Scientist: The target is a SpoIIAA-like protein from Lutibacter, and this sequence may be one domain of it: MVSSTNKFKIYPEYNLVIELHSGTLNLTSYLNFKKKLFTHKEFKSGMNYFINLKKVNFDAPTKDIEKFADFNNQRPSFSERRKIALVTDTPSQVVSTTIYKSLLSNHNQDIEIFSTNEKALSWLITEPITQARYKEVLAEL
The starting binder is a minibinder of 68 residues: QSVKLSAKQRKALKKVARIIAKLAMRKRGSDDEDDEEELVARITKDAVSAVERYPDKPEEVIKQFAKL

In silico complex, binder last:
Amino acid sequence: MVSSTNKFKIYPEYNLVIELHSGTLNLTSYLNFKKKLFTHKEFKSGMNYFINLKKVNFDAPTKDIEKFADFNNQRPSFSERRKIALVTDTPSQVVSTTIYKSLLSNHNQDIEIFSTNEKALSWLITEPITQARYKEVLAEL
Amino acid sequence: QSVKLSAKQRKALKKVARIIAKLAMRKRGSDDEDDEEELVARITKDAVSAVERYPDKPEEVIKQFAKL
Repeated sequence: MVSSTNKFKIYPEYNLVIELHSGTLNLTSYLNFKKKLFTHKEFKSGMNYFINLKKVNFDAPTKDIEKFADFNNQRPSFSERRKIALVTDTPSQVVSTTIYKSLLSNHNQDIEIFSTNEKALSWLITEPITQARYKEVLAEL
Repeated sequence: QSVKLSAKQRKALKKVARIIAKLAMRKRGSDDEDDEEELVARITKDAVSAVERYPDKPEEVIKQFAKL
């Protein structure tokens, strides 16, 4: 039995999706989570992603990582170019995300791995933002 | 570069990078040697960056890669 928590928050004004994950990430719960995200009224293709993996356990075998990459690789190519920040804290998280990134074939996306929320957020937000609002977003990470 | 890895450590990371590159090439249905070497180089660079995050215990990062 595998348990995980998967949450998102959308900031349409900054073209940004924040994903917060914890526990053991499994393919079924991840796909169900993405379905909810993609059908949300505020979601638009081409949004940038802040994906917080700092609380995720990556004990999954290599084939699970391949399946996550396969899901991303099979998305339609009509999406606008997007930035995806994978935010990590532990050696297993960094290794798993590095392998995942390596298995992706170019889907009009820039993927980078970060160890700090601030560096990831600064890379993702390309719209003008006040310092007060930036701190507000940072607090939700 | 902020972390200097030994020649032995870099060789170990390159071996892992080749395993990953062969996996990616198989998924693409490709056996192009130049494409594989480009992937090995890129994945090796990414693996070195992964070790930079844990400079006191690079063996733990390498061990995690070896679980492939």
Every structure and binding effect discussed here comes from computation, not from a laboratory measurement.

Scientist: The first candidate is p.Lys27Tyr + p.Asp46Gln + p.Gln64Asn. In the baseline, the binder's Lys27, on helix 1, rests against the target's Glu66 and forms a salt bridge with its Asp70. Asp46, on helix 2, has a salt bridge with the target's Lys101, and Gln64, on helix 3, packs against Pro91, Ser92 and Val95. Is it true that these mutations would leave binding to the target unaffected?

Colleague: No, binding is predicted to drop, and by a lot. The baseline stays as it is. The model finds no placement of this variant that it trusts, so there are no new contacts to read. Two salt bridges lose their charged binder partners, which may contribute, but the three mutations can't be separated.

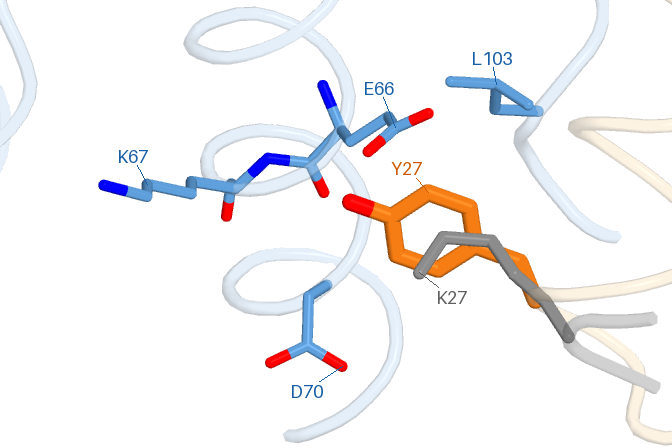
Close-up of p.Lys27Tyr, with the old side chain in gray, the new one in orange and the target's Glu66, Lys67, Asp70 and Leu103 in blue. The close-ups each come from a single predicted structure, whose polar contacts are dashed; the text goes by what most predictions agree on, which may be fewer bonds.

Scientist: Next is p.Asp46Glu + p.Arg53Glu. Asp46 holds that salt bridge with the target's Lys101. Arg53, further along helix 2, packs on Val94, Ile113 and Phe114 and hydrogen-bonds to the backbone of Ile113. Does this pair improve complementarity at the interface?

Colleague: No, binding is predicted to worsen, plainly though not drastically, so neither mutation is kept. Glu46 keeps the salt bridge with Lys101 and also packs on it. Glu53 hydrogen-bonds to the backbone of Ser115, but Arg53's packing is gone. Elsewhere, Lys27 loses its packing on Glu66, and Tyr54 its hydrogen bond to the backbone of Thr90. A likely reason is that the shorter, oppositely charged Glu53 covers less of this surface, though the pair is only seen together.

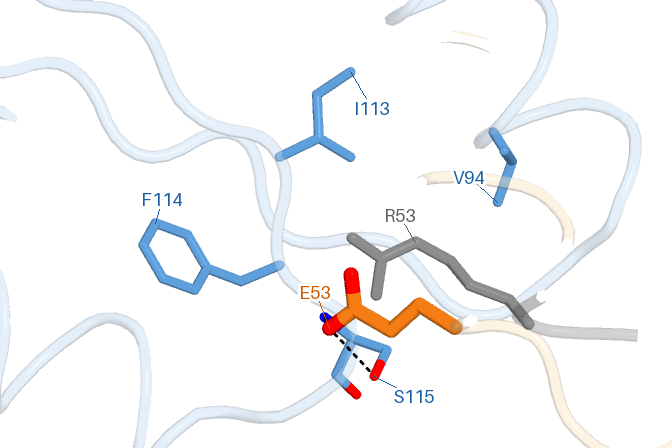
Close-up of p.Arg53Glu with the target's Val94, Ile113, Phe114 and Ser115.

Scientist: Now a single mutation, p.Lys27Leu. It would give up the salt bridge with the target's Asp70, and Lys27 also packs on Glu66. Is this variant worse at binding the target than the baseline?

Colleague: No, it is predicted to be far better, and Leu27 joins the baseline. The new side chain packs on Glu66 and also on the target's Leu103. Presumably a nonpolar side chain next to Leu103 is worth more here than the lost salt bridge.

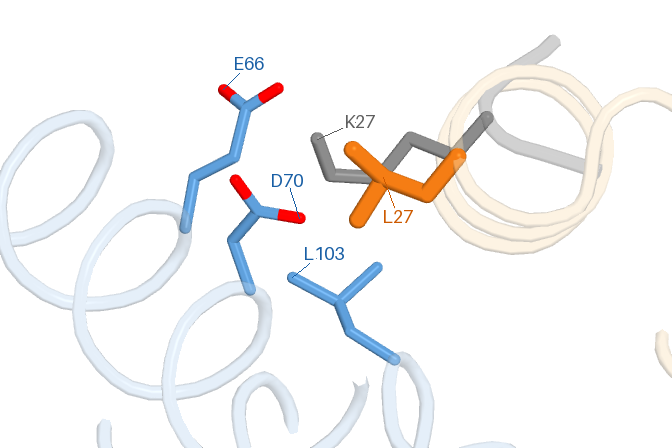
Close-up of p.Lys27Leu with the target's Glu66, Asp70 and Leu103.

Scientist: With Leu27 in place, consider p.Arg26Ser + p.Arg53Tyr. Arg26, on helix 1, only grazes the target's Glu66. Arg53 now hydrogen-bonds to Thr88 and to the backbone of Phe114, and packs on Val94 and Ser115. If both changes were made, would binding suffer?

Colleague: Yes, the prediction is a large loss, and the baseline is unchanged. Neither Ser26 nor Tyr53 keeps a lasting contact with the target, and Tyr54 loses its hydrogen bond to the backbone of Thr90. Tyrosine lacks arginine's positive charge and seems a poor substitute at position 53, but Ser26 arrives with it, so the blame can't be assigned.

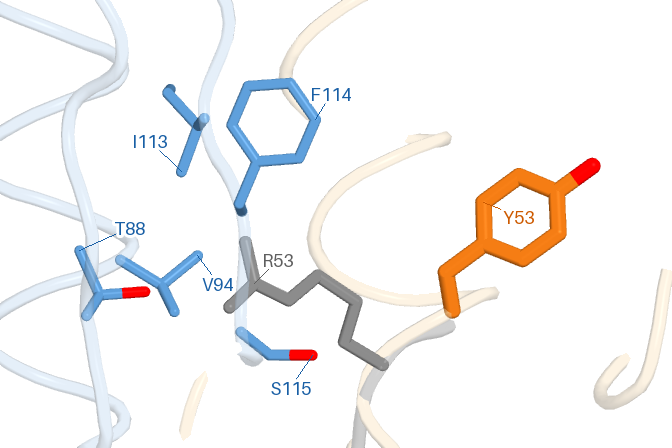
Close-up of p.Arg53Tyr with the target's Thr88, Val94, Ile113, Phe114 and Ser115.

Scientist: What about p.Tyr54Phe + p.Val61Ile? Tyr54 sits in the loop after helix 2, hydrogen-bonds to the backbone of the target's Asp89 and Thr90, and packs on Thr90, Pro91 and Val94. Val61, on helix 3, packs on Pro91. What's the likely effect?

Colleague: Likely a gain in binding, a clear one by the prediction, so Phe54 and Ile61 both enter the baseline. Phe54 gives up the hydrogen bonds but packs on the same three residues, and Ile61 still packs on Pro91. Arg53 gains a hydrogen bond to the backbone of Thr88, while Gln64 loses its packing on Ser92. These contacts don't fully explain the gain. It may be that nonpolar side chains suit the surface around Pro91, and the two mutations aren't tested apart.

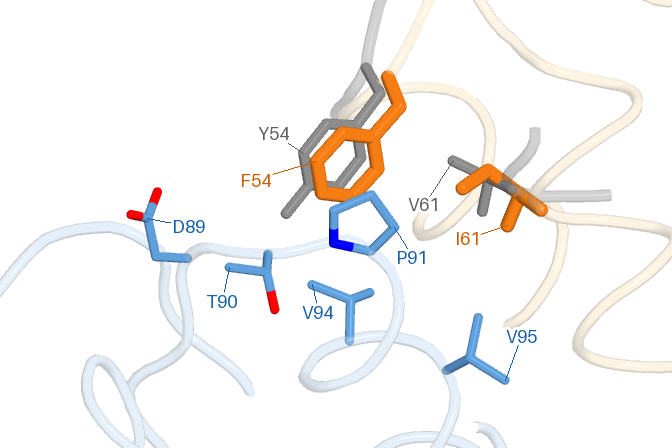
Close-up of p.Tyr54Phe and p.Val61Ile with the target's Asp89, Thr90, Pro91, Val94 and Val95.

Scientist: Then comes p.Asp46Leu + p.Lys57His + p.Gln64Leu. Asp46 still has its salt bridge with the target's Lys101, Lys57 in the loop hardly meets Pro91, and Gln64 packs on Val95. Would this leave binding unaffected?

Colleague: No, binding is predicted to rise, again clearly, and all three mutations are carried forward. Leu46 packs on Lys101 and Ser102, and Leu64 packs on Pro91 as well as Val95. His57 makes no lasting contact. Glu60 now packs on Pro91, and Leu68 on Pro61. Extra nonpolar contact near Pro91 and Val95 is a plausible source of the gain, but no single mutation can claim it.

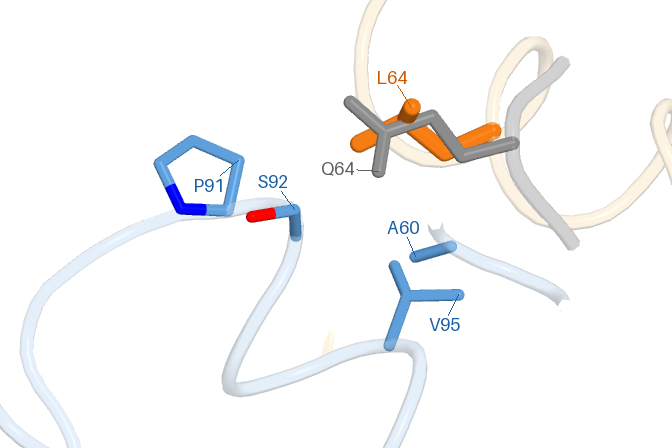
Close-up of p.Gln64Leu with the target's Ala60, Pro91, Ser92 and Val95.

Scientist: Back on helix 1, p.Arg28Glu is a charge reversal. Arg28 hydrogen-bonds to the backbone of the target's Leu104 and packs on Ser105. Does the swap improve complementarity?

Colleague: No, binding is predicted to worsen greatly, and Arg28 stays. Glu28 only brushes Ser105 and has no hydrogen bond to Leu104. Leu64 picks up packing on Ser92, which doesn't make up for it. Since this mutation stands alone, the loss is its own, probably because a shorter, negatively charged side chain can't replace arginine here.

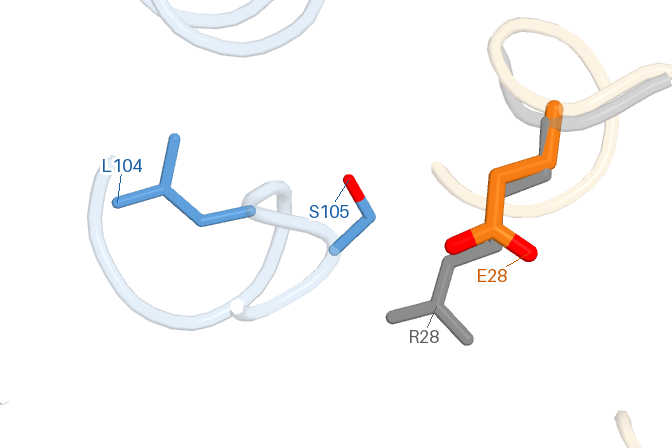
Close-up of p.Arg28Glu with the target's Leu104 and Ser105.

Scientist: The next candidate is p.Ala50Leu + p.Phe54Leu. Ala50, on helix 2, comes just within reach of the target's Val94 and Thr98, while Phe54 packs on Thr90, Pro91 and Val94. Is this variant worse at binding than the baseline?

Colleague: Yes, it is predicted to be much worse, and the baseline holds. The model can't place the variant with confidence, so its contacts can't be compared. Leucine at 54 is still nonpolar but loses the aromatic ring, and leucine at 50 adds bulk to a small position. Either could matter.

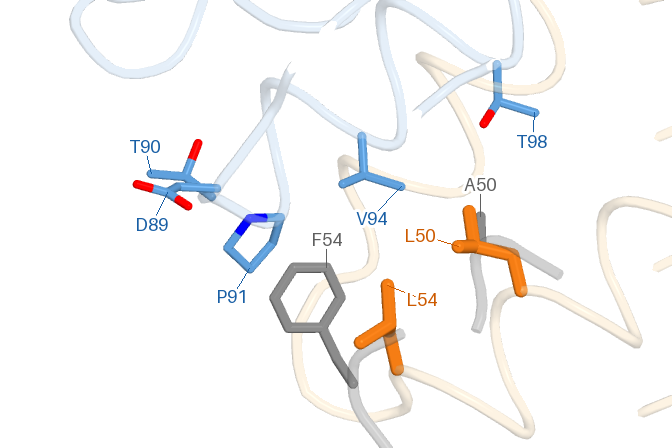
Close-up of p.Phe54Leu and p.Ala50Leu, the variant laid onto the earlier design's pose, with the target's Asp89, Thr90, Pro91, Val94 and Thr98.

Scientist: Consider p.Ile43His + p.Phe65Trp + p.Leu68Phe. Ile43, on helix 2, packs on the target's Ser102. Phe65, on helix 3, packs on Val95, Thr98 and Ile99, and Leu68, at the chain's end, packs on Pro61. If these were made, would binding suffer?

Colleague: Yes, it is predicted to suffer badly, so none is adopted. Yet His43 packs on Thr98, Ile99 and Ser102 and hydrogen-bonds to Ser102. Trp65 keeps Val95 and Thr98 but loses Ile99, and Phe68 moves from Pro61 to Ile99. Ile20 also reaches Ile99, and Arg28 hydrogen-bonds to the backbone of Ser102 and Ser105, though it no longer packs on Ser105. Glu60 loses Pro91. With so many contacts gained, the contacts don't explain the size of the loss.

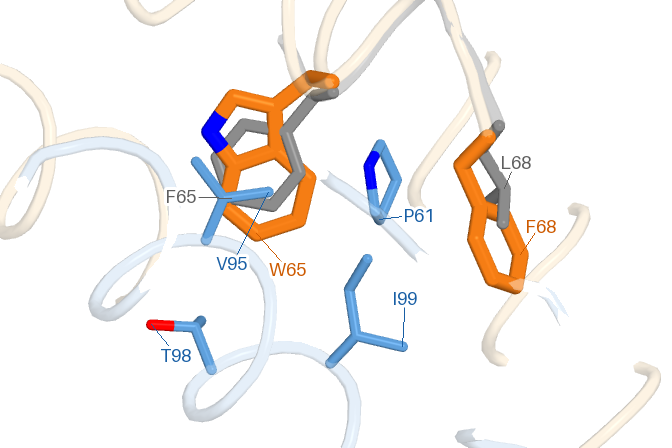
Close-up of p.Phe65Trp and p.Leu68Phe with the target's Pro61, Val95, Thr98 and Ile99.

Scientist: On helix 2 alone, there is p.Ile43Ser + p.Ala47Met + p.Ala50Met. Ile43 packs on Ser102, Ala47 lies at the edge of Thr98, and Ala50 is lightly placed near Val94 and Thr98. What's the likely effect?

Colleague: Likely a large loss in binding, and the baseline stands. Ser43 has only a slight touch on Ser102, and Met47 gains little on Thr98. Met50 does pack on Thr98 and Ile113, but the whole binder shifts, and Arg53 loses its hydrogen bonds to Thr88 and its packing on Val94. The larger methionines may be what pushes the helix out of place, though the trio can't be untangled.

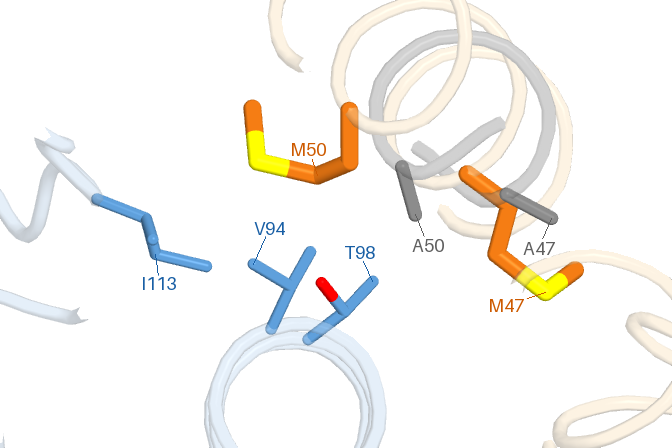
Close-up of p.Ala50Met and p.Ala47Met with the target's Val94, Thr98 and Ile113.

Scientist: Take p.Arg53Gln + p.Phe65Ala. Arg53 hydrogen-bonds to both the side chain and the backbone of Thr88 and packs on Val94 and Ser115. Phe65 covers Val95, Thr98 and Ile99. Would binding be unaffected?

Colleague: No, a steep drop is predicted, and both original residues remain. No reliable pose emerges, so the new side chains can't be assigned contacts. Alanine is far smaller than phenylalanine and glutamine carries no charge, so either change could weaken its site.

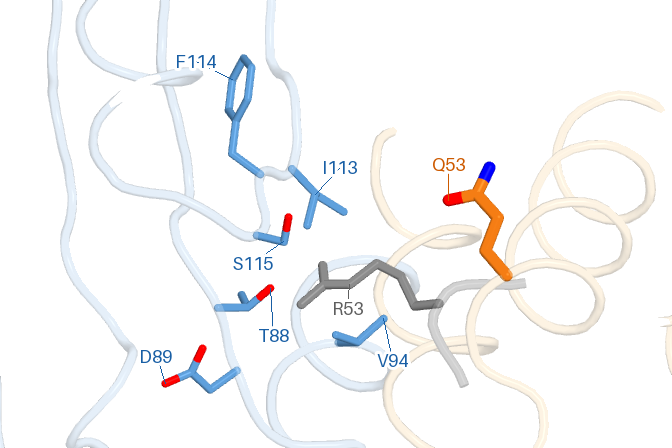
Close-up of p.Arg53Gln, the variant laid onto the earlier design's pose, with the target's Thr88, Asp89, Val94, Ile113, Phe114 and Ser115.

Scientist: Does p.Arg26Leu + p.Ala47Thr + p.Leu64Pro improve complementarity? Arg26 and Ala47 are marginal, near Glu66 and Thr98 respectively, while Leu64 packs on Pro91 and Val95.

Colleague: No, binding is predicted to worsen severely, and the baseline doesn't change. Again the model commits to no binding position. Proline tends to disrupt helices, and position 64 lies within helix 3, so it is a natural suspect, though not an isolated one.

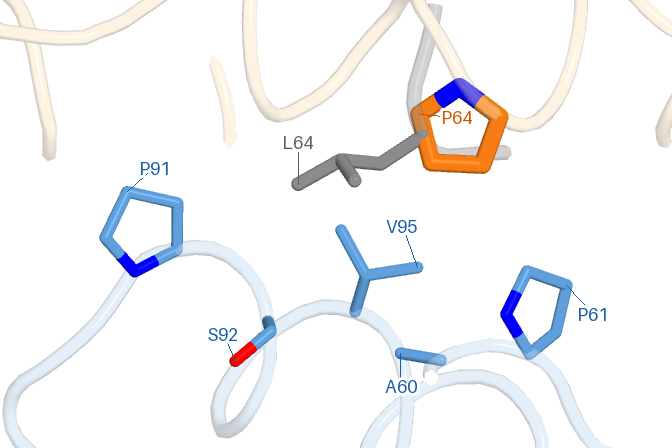
Close-up of p.Leu64Pro, the variant laid onto the earlier design's pose, with the target's Ala60, Pro61, Pro91, Ser92 and Val95.

Scientist: p.Phe65Thr tests that position by itself, where Phe65 packs on Val95, Thr98 and Ile99. Is the variant worse than the baseline?

Colleague: Yes, much worse by prediction, so Phe65 stays. The predicted complex loses its well-defined pose. This time one mutation bears the whole loss. Threonine is smaller and more polar, and probably fills too little of the space beside Val95 and Ile99.

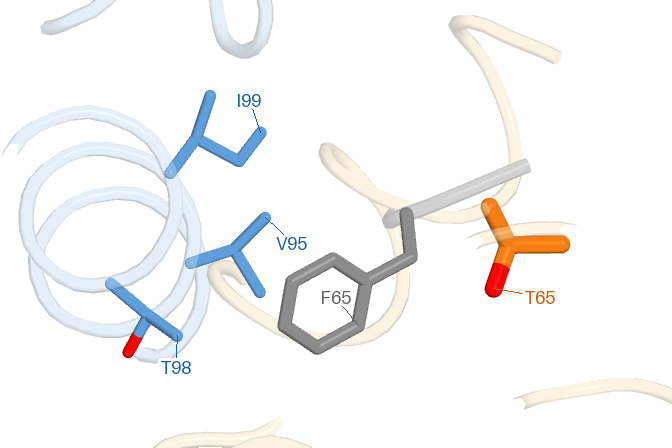
Close-up of p.Phe65Thr, the variant laid onto the earlier design's pose, with the target's Val95, Thr98 and Ile99.

Scientist: Suppose p.Leu27Gln + p.Arg28Phe + p.Leu46Asn were made. Leu27 packs on Leu103, Arg28 hydrogen-bonds to the backbone of Leu104 and packs on Ser105, and Leu46 packs on Lys101 and Ser102. Would binding suffer?

Colleague: Yes, heavily, according to the prediction, and none of the three is kept. The binder settles in a shifted position. Gln27 packs on Glu66, Phe28 on the target's Phe68, and Asn46 packs on Lys101 and hydrogen-bonds to Ser102. Ile20 reaches Ile99, Leu39 reaches Leu103, and Arg53 forms a salt bridge with Glu112. In exchange, Leu23 loses Glu66, Ala24 loses Leu103, and Arg53 loses the backbone of Thr88. Swapping two nonpolar leucines for polar residues may help dislodge the binder, but the shares are unknown.

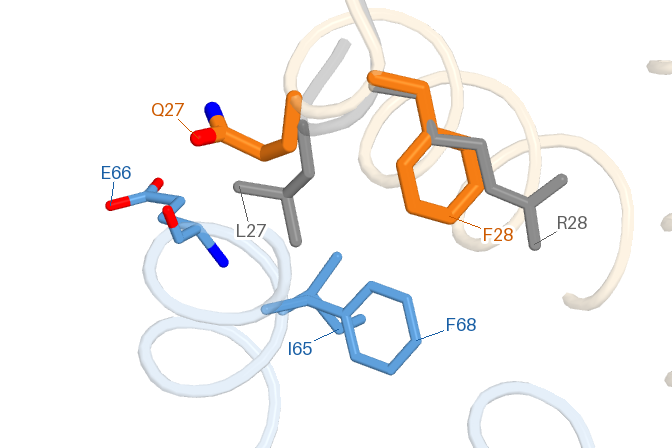
Close-up of p.Leu27Gln and p.Arg28Phe, the old binder laid onto the new pose, with the target's Ile65, Glu66 and Phe68.

Scientist: What's the likely effect of p.Phe65Leu, a milder change at the residue that packs on Val95, Thr98 and Ile99?

Colleague: Likely a loss in binding, and a large one, so phenylalanine remains. No dependable pose is predicted here either. Leucine is nonpolar too, so greasiness alone doesn't seem to be enough at position 65. The size or the aromatic ring of phenylalanine probably counts.

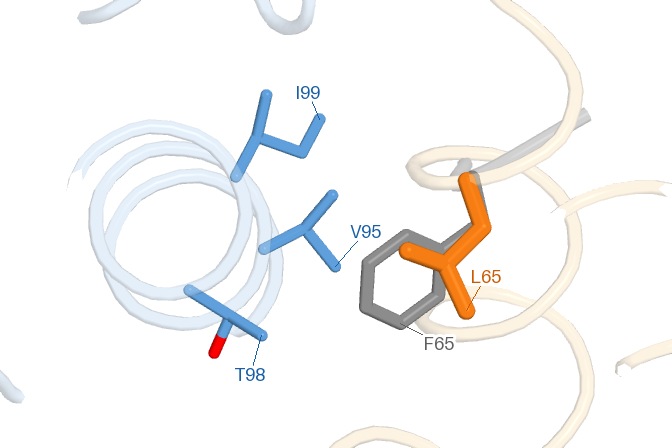
Close-up of p.Phe65Leu, the variant laid onto the earlier design's pose, with the target's Val95, Thr98 and Ile99.

Scientist: And p.Arg53Gln + p.Leu64Ala + p.Phe65Ala? That alters Arg53 at Thr88, Val94 and Ser115, Leu64 at Pro91 and Val95, and Phe65 at Val95, Thr98 and Ile99. Would binding hold?

Colleague: No, it is predicted to fall sharply, and the baseline is retained. The model offers no firm placement. Two large nonpolar side chains shrink to alanine, which probably strips away much of the cover over Val95. Changing Phe65 alone is already predicted to be very costly, so the other two mutations reveal little here.

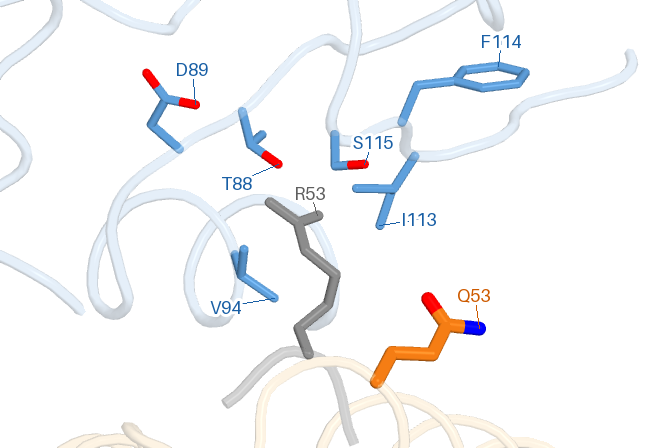
Close-up of p.Arg53Gln, the variant laid onto the earlier design's pose, with the target's Thr88, Asp89, Val94, Ile113, Phe114 and Ser115.

Scientist: p.Arg53Asn isolates position 53, with its hydrogen bonds to Thr88 and its packing on Val94 and Ser115. Does it improve complementarity?

Colleague: No, binding is predicted to worsen, clearly but less than in the steepest losses, and Arg53 stays. Asn53 has no lasting contact with the target, while Leu64 gains packing on Ser92. Asparagine is shorter and uncharged, and probably can't reach what arginine reaches.

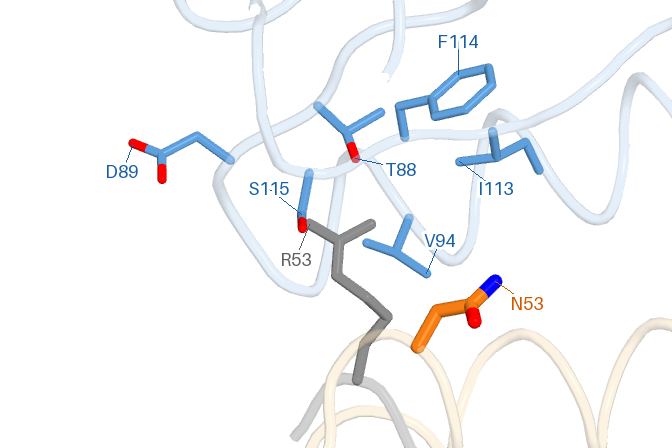
Close-up of p.Arg53Asn with the target's Thr88, Asp89, Val94, Ile113, Phe114 and Ser115.

Scientist: Now p.Ile43Gln + p.Phe54Trp. Ile43 packs on Ser102, and Phe54 on Thr90, Pro91 and Val94. Is this variant worse than the baseline?

Colleague: Yes, it is predicted to be far worse, and neither mutation is taken up. The pose is too uncertain to interpret. Tryptophan is aromatic like phenylalanine but bulkier, and glutamine brings polarity to a nonpolar position. The pair doesn't show which matters more.

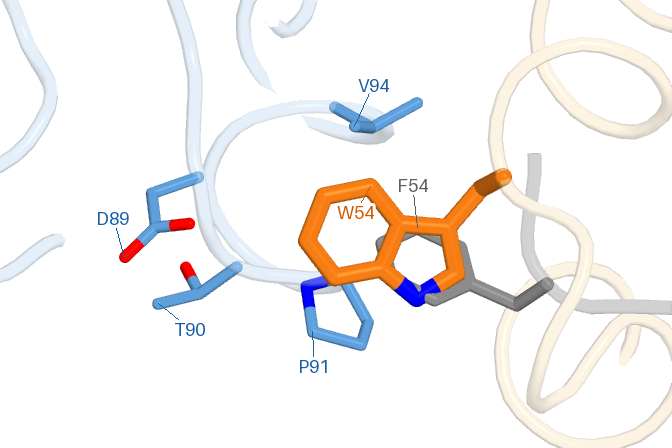
Close-up of p.Phe54Trp with the target's Asp89, Thr90, Pro91 and Val94.

Scientist: Which design comes out best overall?

Colleague: The baseline as it now stands, which is the start plus p.Lys27Leu + p.Asp46Leu + p.Tyr54Phe + p.Lys57His + p.Val61Ile + p.Gln64Leu. It is predicted to bind far better than the starting design, with a confident pose. Its sequence is: QSVKLSAKQRKALKKVARIIAKLAMRLRGSDDEDDEEELVARITKLAVSAVERFPDHPEEIIKLFAKL

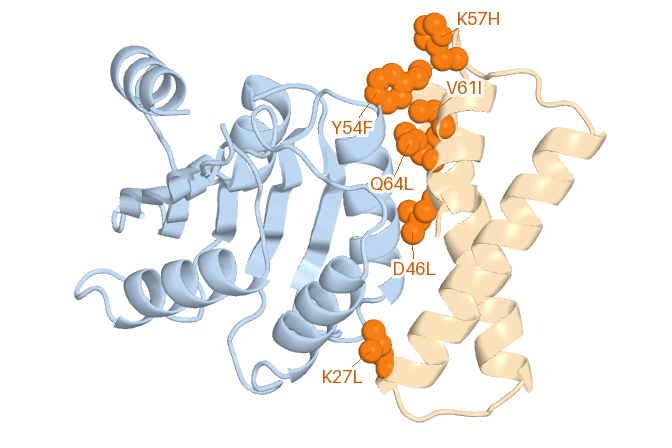
The whole final complex, with the target in pale blue, the binder in pale orange and the side chains that differ from the start as orange spheres.

Scientist: So what does this target want from a binder?

Colleague: Above all, the predictions favor a nonpolar face over Pro91, Val95, Thr98 and Ile99. Phe65 is its clearest anchor, since threonine or leucine there is very costly even alone. Leu64 and Ile61 pack beside it, and Phe54 covers Thr90, Pro91 and Val94. Leucine and tryptophan at 54 appear only in losing pairs, so the preference for phenylalanine is likely but not proven.

On helix 1, the predictions favor leucine at 27, near Leu103, over a lysine that pairs with Asp70. They also favor arginine at 28, by Leu104 and Ser105, where glutamate alone is very damaging. On helix 2, Arg53 serves Thr88, Val94 and Ser115. Asparagine there is worse by itself, and glutamate, tyrosine and glutamine all sit in losing combinations.

More tentatively, Leu46 suits Lys101 and Ser102, and Ile43 seems best left nonpolar beside Ser102. Polar replacements at 43 always lose, but always with other changes. The same caution applies to keeping Ala47 and Ala50 small and proline out of position 64. What to avoid, then, is trimming Phe65, reversing the charge at 28 or shortening Arg53. A new contact is no guarantee either, as some variants gain several and are still predicted to bind far worse.